The target is a TIGR00270 family protein from Methanomicrobia.

Target sequence: MAVYCEICGSEIKREIHLIRVNSSELRVCKSCAKYGEVKRVLEKNQLAHSAARSPASSPQISPSDDKKTTKIYEQMLQDLNEEEDEDFGRRVKEARERKGWKQEELAQKIHEKQSIIRKIETGDIIPTKELREKLQRVLNI

Starting binder sequence: SYENMSAEELFDEGYELLKEYFPNEASEIFVSHMSMFRHIRNNPKLYHLAGLIFIKMVQRDVRRKLRKLNQ

Predicted starting complex, target first:
């Protein structure tokens, strides 16, 4: 029957890589073999004859479960992005304070308005890539 | 820029970050994060979303480690 990679969940078409990750042994696809120490490589038909444990009794995702899963993943990504933005603002504030600079002084050094620095530090706005890089360079963060 | 990367590229870049900042735990951390995505097969949108989530989770792990080292 179908064999699925225990890391990425992809169907393994031909070669099953048995890898070790710490104390665990996983059956994985070729692309995922790099993530552990490869112990053996088996062809799929050899596994069918030797029958080991089912590598992925993972449930199939139905179309309605795809919609639910997509919403969950989009929310997770949004939460991670919000945490990253809040963390960057905190890092900017802490670095500025370590240098003893007021928000206005940092703003002058990067040619921005003080209100922009305040909003970045509080997470009210997301700096552009260019502004983020400038802040990182000036603040050494 | 991550939106233009394939899921495989995102997983690979995240793993390279894990090796750099968590050299002794990279595979364990990778498998731990990937366990939540084991059910996405043959769904390109979900696979790409998983890649985006993965790289962000790894970056969060790196940030947390660096914050602890500064304490």
């Amino acid at each position: 029957m179908a064999v699925y990679c225990e890391i990425c969940g992809s169907e393994i078409k031909r070669e099953i890589h048995l890898i070790r990750v710490n104390s665990s042994e996983l059956r994985v696809c070729k692309s995922c073999a790099k993530y552990g120490e490869v112990k053996r490589v088996l062809e799929k038909n050899q596994l069918a004859h030797s029958a080991a444990r089912s590598p992925a009794s993972s449930p199939q995702i139905s179309p309605s479960d795809d919609k639910k899963t997509t919403k969950i993943y989009e929310q997770m990504l949004q939460d991670l992005n919000e945490e990253e933005d809040e963390d960057f603002g905190r890092r900017v504030k802490e670095a500025r304070e370590r240098k003893g600079w007021k928000q206005e002084e940092l703003a002058q050094k990067i040619h921005e308005k003080q209100s922009i620095i305040r909003k970045i530090e509080t997470g009210d706005i997301i700096p552009t890539k260019e502004l983020r890089e400038k802040l990182q360079r000036v603040l050494n963060i | 820029s991550y939106e233009n990367m394939s899921a495989e590229e995102l997983f690979d870049e995240g793993y390279e970050l894990l090796k750099e900042y968590f050299p002794n735990e990279a595979s364990e951390i990778f498998v731990s994060h990937m366990s939540m995505f084991r059910h996405i097969r043959n769904n390109p949108k979900l696979y790409h979303l998983a890649g985006l989530i993965f790289i962000k989770m790894v970056q969060r792990d790196v940030r947390r480690k660096l914050r602890k080292l500064n304490q």

All structures and outcomes here are predictions from a structural model, plausible but never measured.

The first mutant carries S27Y and M34Y, both in the binder's second helix. Ser27 touches target Val21 and hydrogen-bonds to the backbone of target Tyr35, while Met34 rests on target Ile7 and Cys8. The pair has no real effect on predicted binding. Neither tyrosine finds a steady partner, so the original contacts seem dispensable here, and the starting binder remains the best design so far.

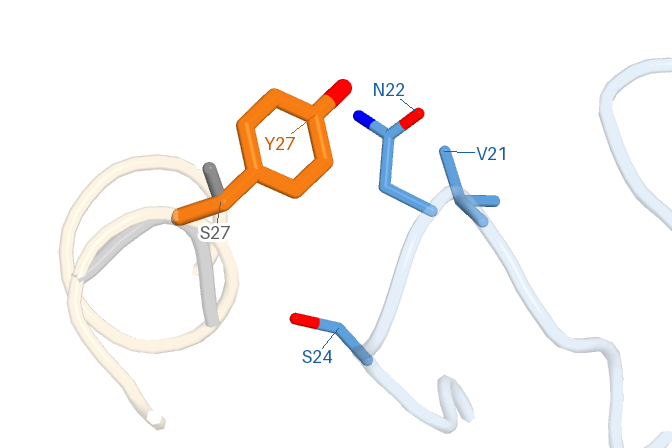
S27Y near target Val21, Asn22 and Ser24, with the old binder overlaid on the new pose (old side chain gray, new orange, target blue). These views use one predicted model apiece and draw its polar contacts as dashes; the text goes by what most predictions agree on, which may be fewer bonds.

R60K and R67I sit in the third helix. Arg60 lies against target Leu80 and salt-bridges to Glu83, and Arg67 pairs with target Asp87 beside the like-charged Arg90. By the model's reckoning, this mutant binds about as well as the starting design. Lys60 keeps its salt bridge, Ile67 makes no lasting contact, and binder Arg64 releases Glu83. Removing the repulsion from Arg90 may offset the lost attraction.

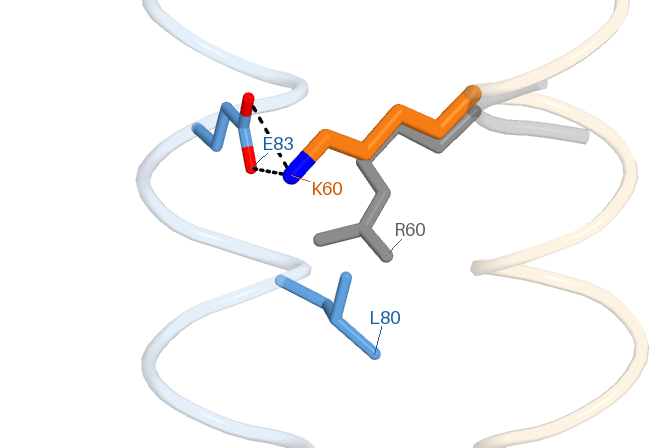
R60K with target Leu80 and Glu83.

Next come F30Y and I40G. Phe30, in the second helix, touches target Ile7 and Tyr35, and Ile40, in the following loop, touches target Tyr73. The mutant is thought to be about equally able to bind. Tyr30 preserves the ring and its partners, while Gly40 only grazes Tyr73, suggesting that this loop contact contributes little.

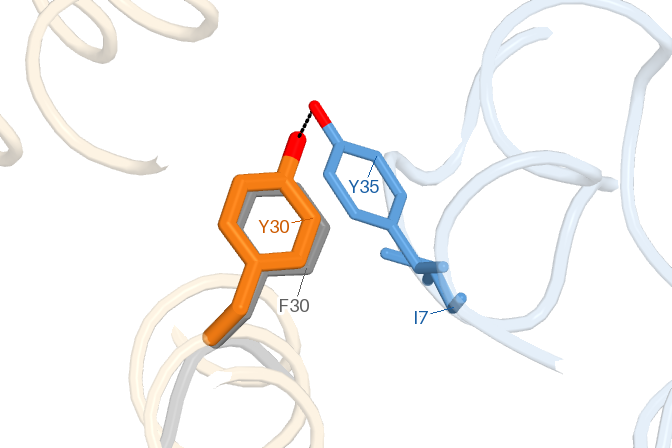
F30Y with target Ile7 and Tyr35.

Y15R and L52H replace a first-helix tyrosine resting on target Tyr35 and a third-helix leucine resting on target Leu77. Predicted affinity stays roughly level. Arg15 has no stable contact, His52 still reaches Leu77, and binder His33 and Met36 pick up target Cys8 and Ile7, perhaps compensating.

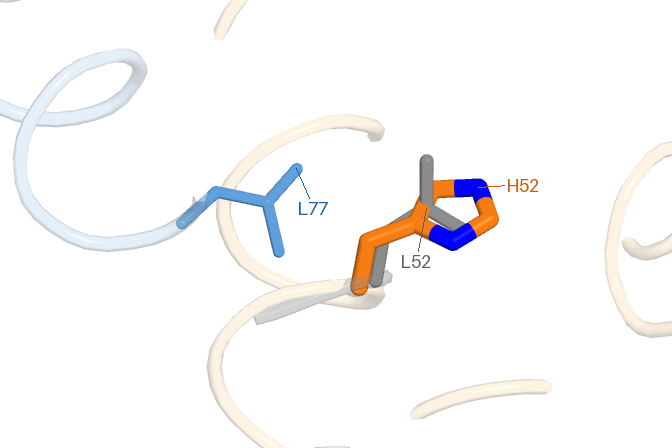
L52H with target Leu77, the old binder overlaid on the new pose.

Another mutant combines F11R, at a first-helix position that just brushes target Tyr35, with L52E, at the leucine on target Leu77. The modelled grip is kept much as it was. Arg11 hydrogen-bonds to Tyr35 and Glu52 still lies against Leu77, so position 52 apparently tolerates polar side chains. No mutation has been kept yet.

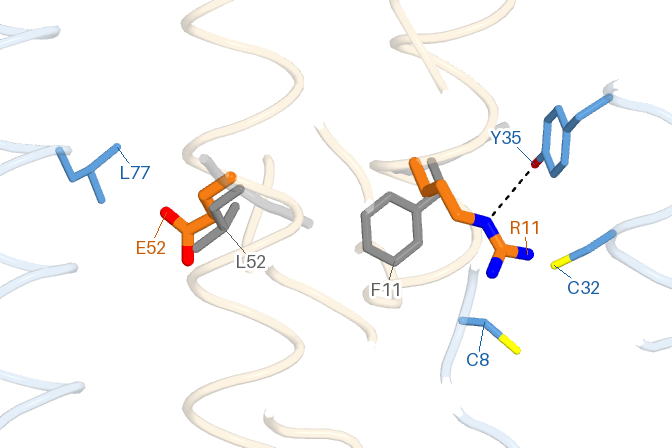
L52E and F11R with target Cys8, Cys32, Tyr35 and Leu77.

F30L and I40V trim the phenylalanine on target Ile7 and Tyr35 and the isoleucine on target Tyr73. The predicted call on binding is an improvement. Leu30 keeps Tyr35, and Val40 moves to target Ile61. Binder Met34 now reaches Tyr35 as well, and Arg38 settles on target Cys8 and Gly9, although the salt bridges from binder Lys45 and Arg60 go. Smaller hydrophobic side chains may let the second helix seat better. Both mutations are carried forward in the best design so far.

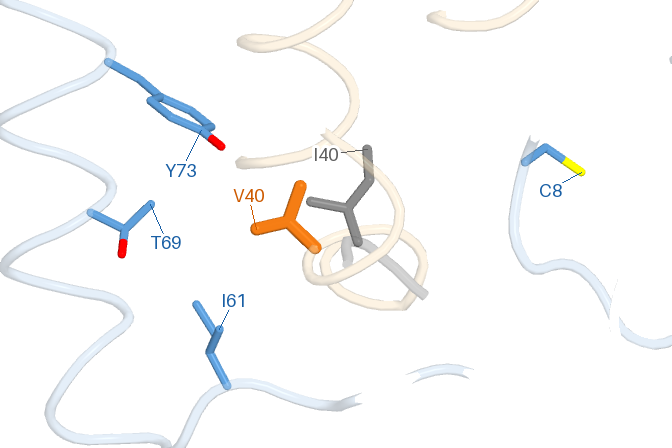
I40V with target Cys8, Ile61, Thr69 and Tyr73.

Y15K and A50K add lysines at the tyrosine touching target Tyr35 and at a third-helix alanine that skims target Tyr73. Together they weaken predicted binding. Lys50 meets Tyr73, but Lys15 holds nothing and the pose shifts. Binder Asp12 loses its salt bridge to target Lys34, and Asp12 and Ser27 lose their hydrogen bonds to Tyr35. Either the missing ring or the bulk at position 50 could be responsible.

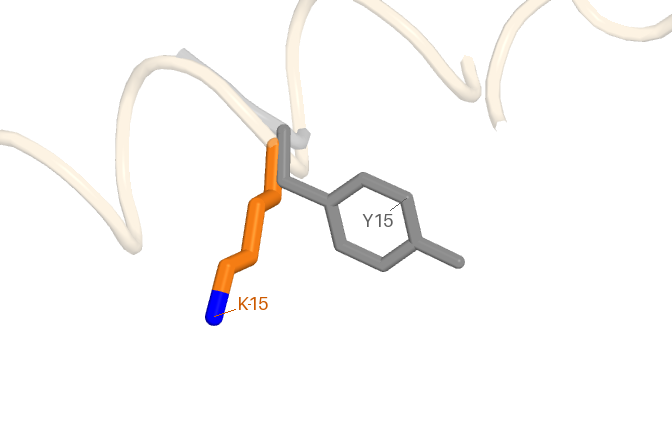
Y15K, the old binder overlaid on the new pose, with no target residue close enough to draw.

Now take M34I and L46F. Met34 spans target Ile7, Cys8 and Tyr35, and Leu46, early in the third helix, sits among target Asp66, Thr69, Thr70 and Tyr73. The model reckons this a weaker binder than the best design so far. Phe46 keeps those neighbors and adds Ile61, but Ile34 retains only Ile7, and binder Glu28 loses its hydrogen bond to target Asn22. The branched isoleucine may lack methionine's reach, though the phenylalanine could also be crowding its site.

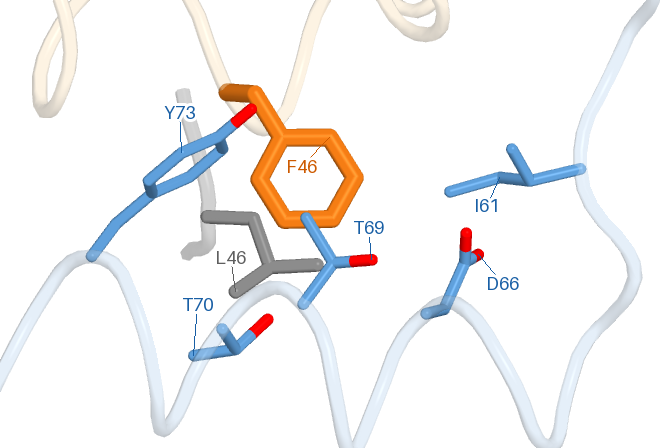
L46F with target Ile61, Asp66, Thr69, Thr70 and Tyr73.

S35M and N43E follow. Ser35, in the second helix, shares a backbone-to-backbone hydrogen bond with target Ile7, and Asn43, in the loop, hydrogen-bonds to target Asp66. This mutant is expected to be better able to bind. Met35 lays its side chain on Ile7, and Glu43 leans on target Ile61 despite the nearby negative charge of Asp66. Binder Arg38 rearranges to touch target Ile7 and Pro59 and hydrogen-bond to the Cys5 backbone. The new packing plausibly outweighs the repulsion, and both mutations join the best design so far.

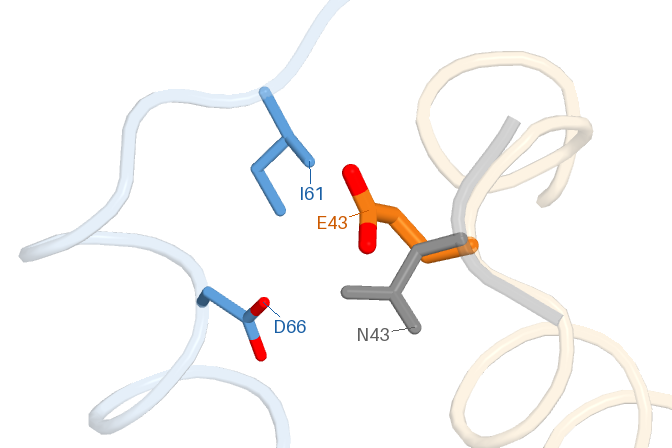
N43E with target Ile61 and Asp66.

L52E returns, this time with I53T. Leu52 touches target Leu77, and Ile53 nestles among target Tyr73, Met76 and Leu77. Predicted affinity sinks below that of the best design so far. Glu52 hardly reaches Leu77, and Thr53 keeps only Met76. Since L52E was tolerated in an earlier background, the likelier cause is the small, polar threonine on a hydrophobic patch.

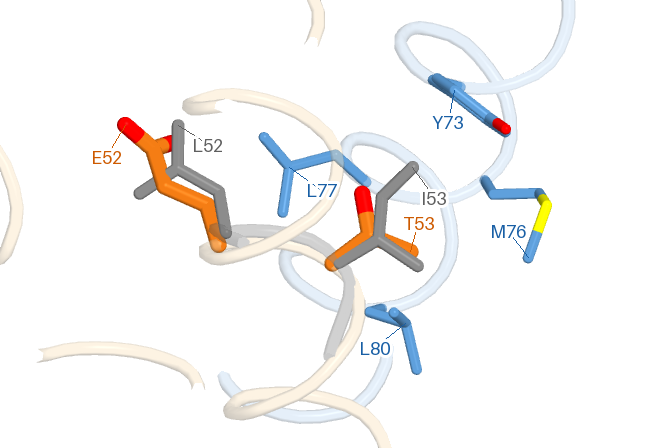
I53T and L52E with target Tyr73, Met76, Leu77 and Leu80.

S27M and R67Y remove the serine bonded to the backbone of target Tyr35 and the arginine paired with target Asp87. The modelled grip is loosened greatly. Met27 touches Tyr35 and Tyr67 touches target Arg90 and Glu94, while binder Glu28, Met34 and Arg38 lose their links to target Asn22, Tyr35 and Cys5, respectively. Both positions accepted substitutions in the starting design, so the contacts don't readily explain a drop this large.

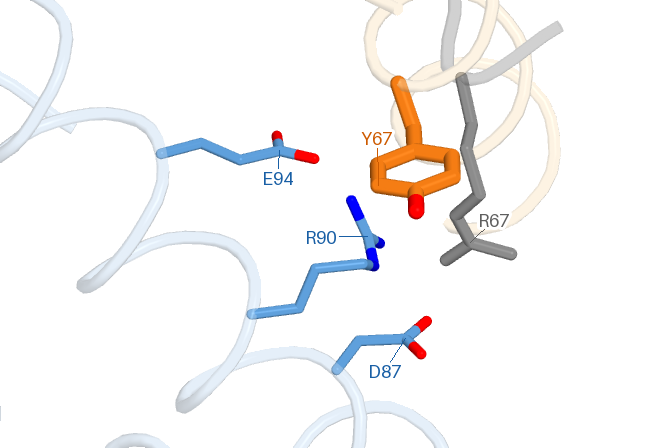
R67Y with target Asp87, Arg90 and Glu94.

Then come R38K and I53F. Arg38, in the second helix, hydrogen-bonds to the backbones of target Cys5 and Ser57 and touches Ile7, Gly9 and Pro59, while Ile53 sits on target Tyr73, Met76 and Leu77. Here the predicted call is weaker binding. Lys38 bonds to the target's Glu6 backbone instead, and binder Arg41 and Asn42 lose their hydrogen bonds to the backbones of target Cys8 and Pro59. Phe53 trades Tyr73 for Leu80. Lysine may be unable to bridge two target loops as arginine's broad guanidinium does, but the ring at 53 may share the blame.

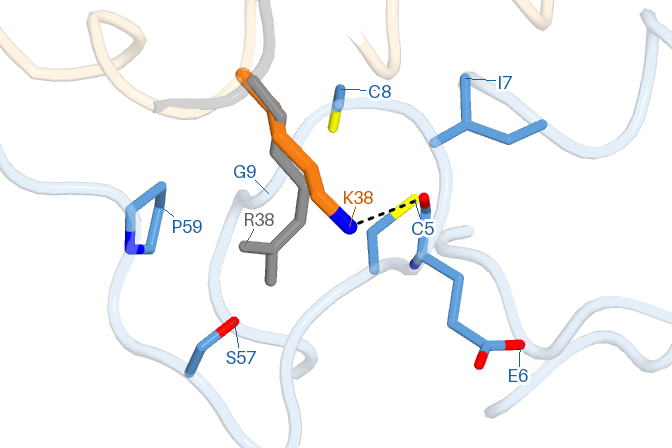
R38K with target Cys5 through Gly9, Ser57 and Pro59.

L30F and E43N restore two starting residues, replacing the leucine on target Tyr35 and the glutamate on target Ile61. The double reversion weakens predicted binding. Phe30 touches Tyr35 and Asn43 regains target Asp66, but binder Asp12 loses target Lys34 and Tyr35, and Met34 also leaves Tyr35. Evidently at least one of Leu30 and Glu43 helps, though this mutant can't say which.

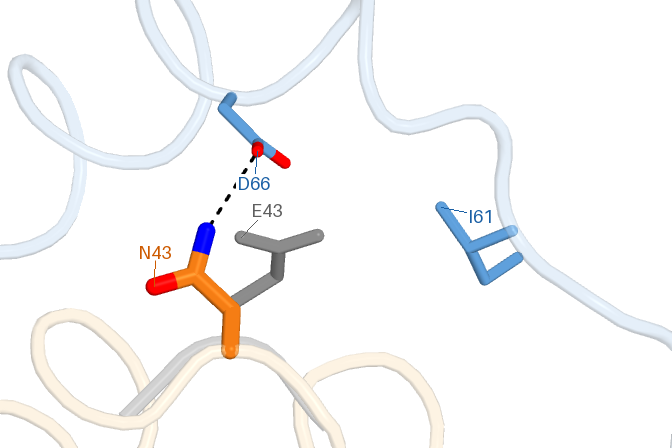
E43N with target Ile61 and Asp66.

R38T and L46E change the arginine linking target Cys5 and Ser57 and the leucine among target Asp66, Thr69, Thr70 and Tyr73. By the model's reckoning, this is a far weaker binder than the best design so far. Thr38 reaches only target Ile7 and Cys8, and the backbone bonds made by binder Arg41 and Asn42 vanish again. Glu46 keeps just Thr70, with a hydrogen bond. Threonine is probably too short to bridge the loops, and an acid is a poor substitute for leucine near Asp66.

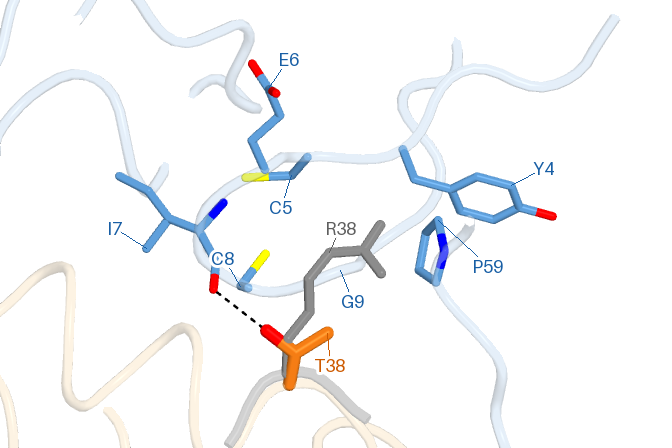
R38T with target Tyr4 through Gly9 and Pro59.

E28L and M57V alter a second-helix glutamate hydrogen-bonded to target Asn22 and a third-helix methionine on target Leu80. The mutant is thought to bind about as well as the best design so far, which stays unchanged. Leu28 merely brushes target Val21 and Asn22, while Val57 still touches Leu80. The hydrogen bond seems expendable, and a shorter hydrophobe appears sufficient at 57.

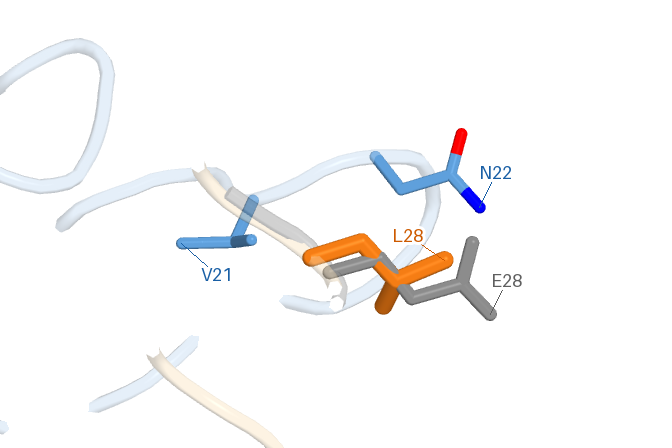
E28L with target Val21 and Asn22.

Y15N and Y47F replace the tyrosine on target Tyr35 and a third-helix tyrosine that grazes target Cys8. Predicted affinity falls far below that of the best design so far. Neither new residue makes a steady contact, the pose shifts, and binder Asp12 and Ser27 lose the same bonds as with Y15K. The repeat suggests that Tyr15 helps anchor this version of the binder, although the starting design tolerated Y15R and neither partner mutation can be excluded.

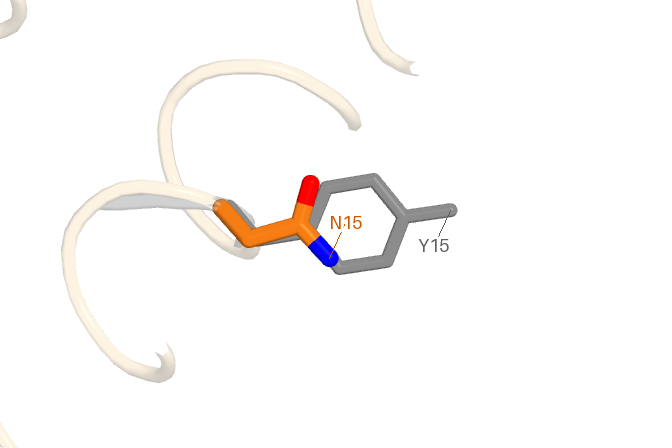
Y15N, the old binder overlaid on the new pose, with no target residue near enough to show.

Consider N42W with K56I. Asn42, in the loop, hydrogen-bonds to the backbone of target Pro59. Lys56, in the third helix, lies along target Leu80, hydrogen-bonds to Asn81 and salt-bridges to Glu84. The computed grip is sharply loosened. Trp42 rests on target Gly9 and Gln60, Ile56 keeps only Leu80, and binder Arg38 loses its bond to target Cys5. Hydrophobic bulk apparently fails to replace the polar bonds at one or both sites.

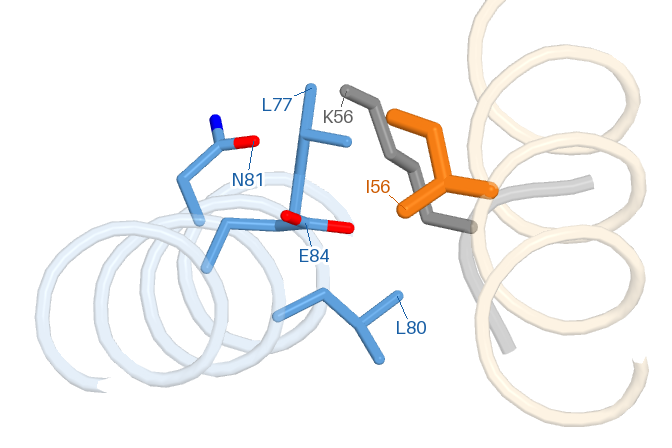
K56I with target Leu77, Leu80, Asn81 and Glu84.

The best design overall carries F30L, S35M, I40V and N43E, and is predicted to bind far better than the starting one.

Final sequence: SYENMSAEELFDEGYELLKEYFPNEASEILVSHMMMFRHVRNEPKLYHLAGLIFIKMVQRDVRRKLRKLNQ

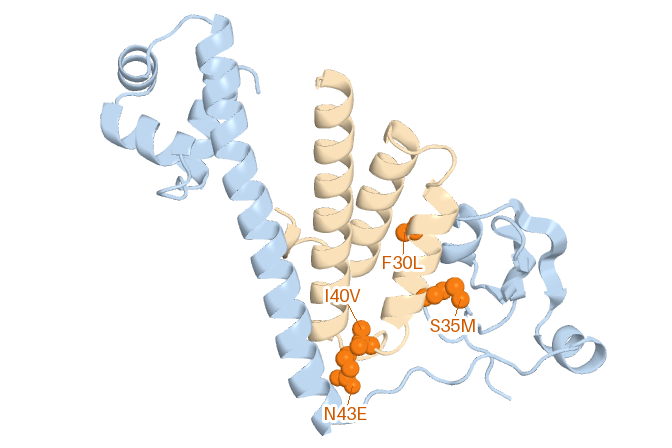
The final complex, target pale blue and binder pale orange, with side chains that differ from the start shown as orange spheres.

Since the mutations came in pairs, single-position advice is tentative. Around target Ile7, Cys8 and Tyr35, the predictions favor nonpolar side chains: leucine at binder position 30 and methionines at 34 and 35, supported by Tyr15 and by Asp12 pairing with target Lys34. For the target's loops, they favor Arg38, Arg41 and Asn42 bonding to backbone, with Val40 and Glu43 alongside. Along the target helix bearing Tyr73, Met76, Leu77 and Leu80, they favor the aliphatic Leu46 and Ile53, then Lys56 and the third helix's arginines facing the acidic Glu83, Glu84 and Asp87.

Binder positions 28, 52, 57 and 60 look more forgiving. The predictions argue against shortening Arg38, putting polar or aromatic residues at 46 or 53, stripping the polar groups from 42 and 56 together, or disturbing Tyr15 in the improved binder.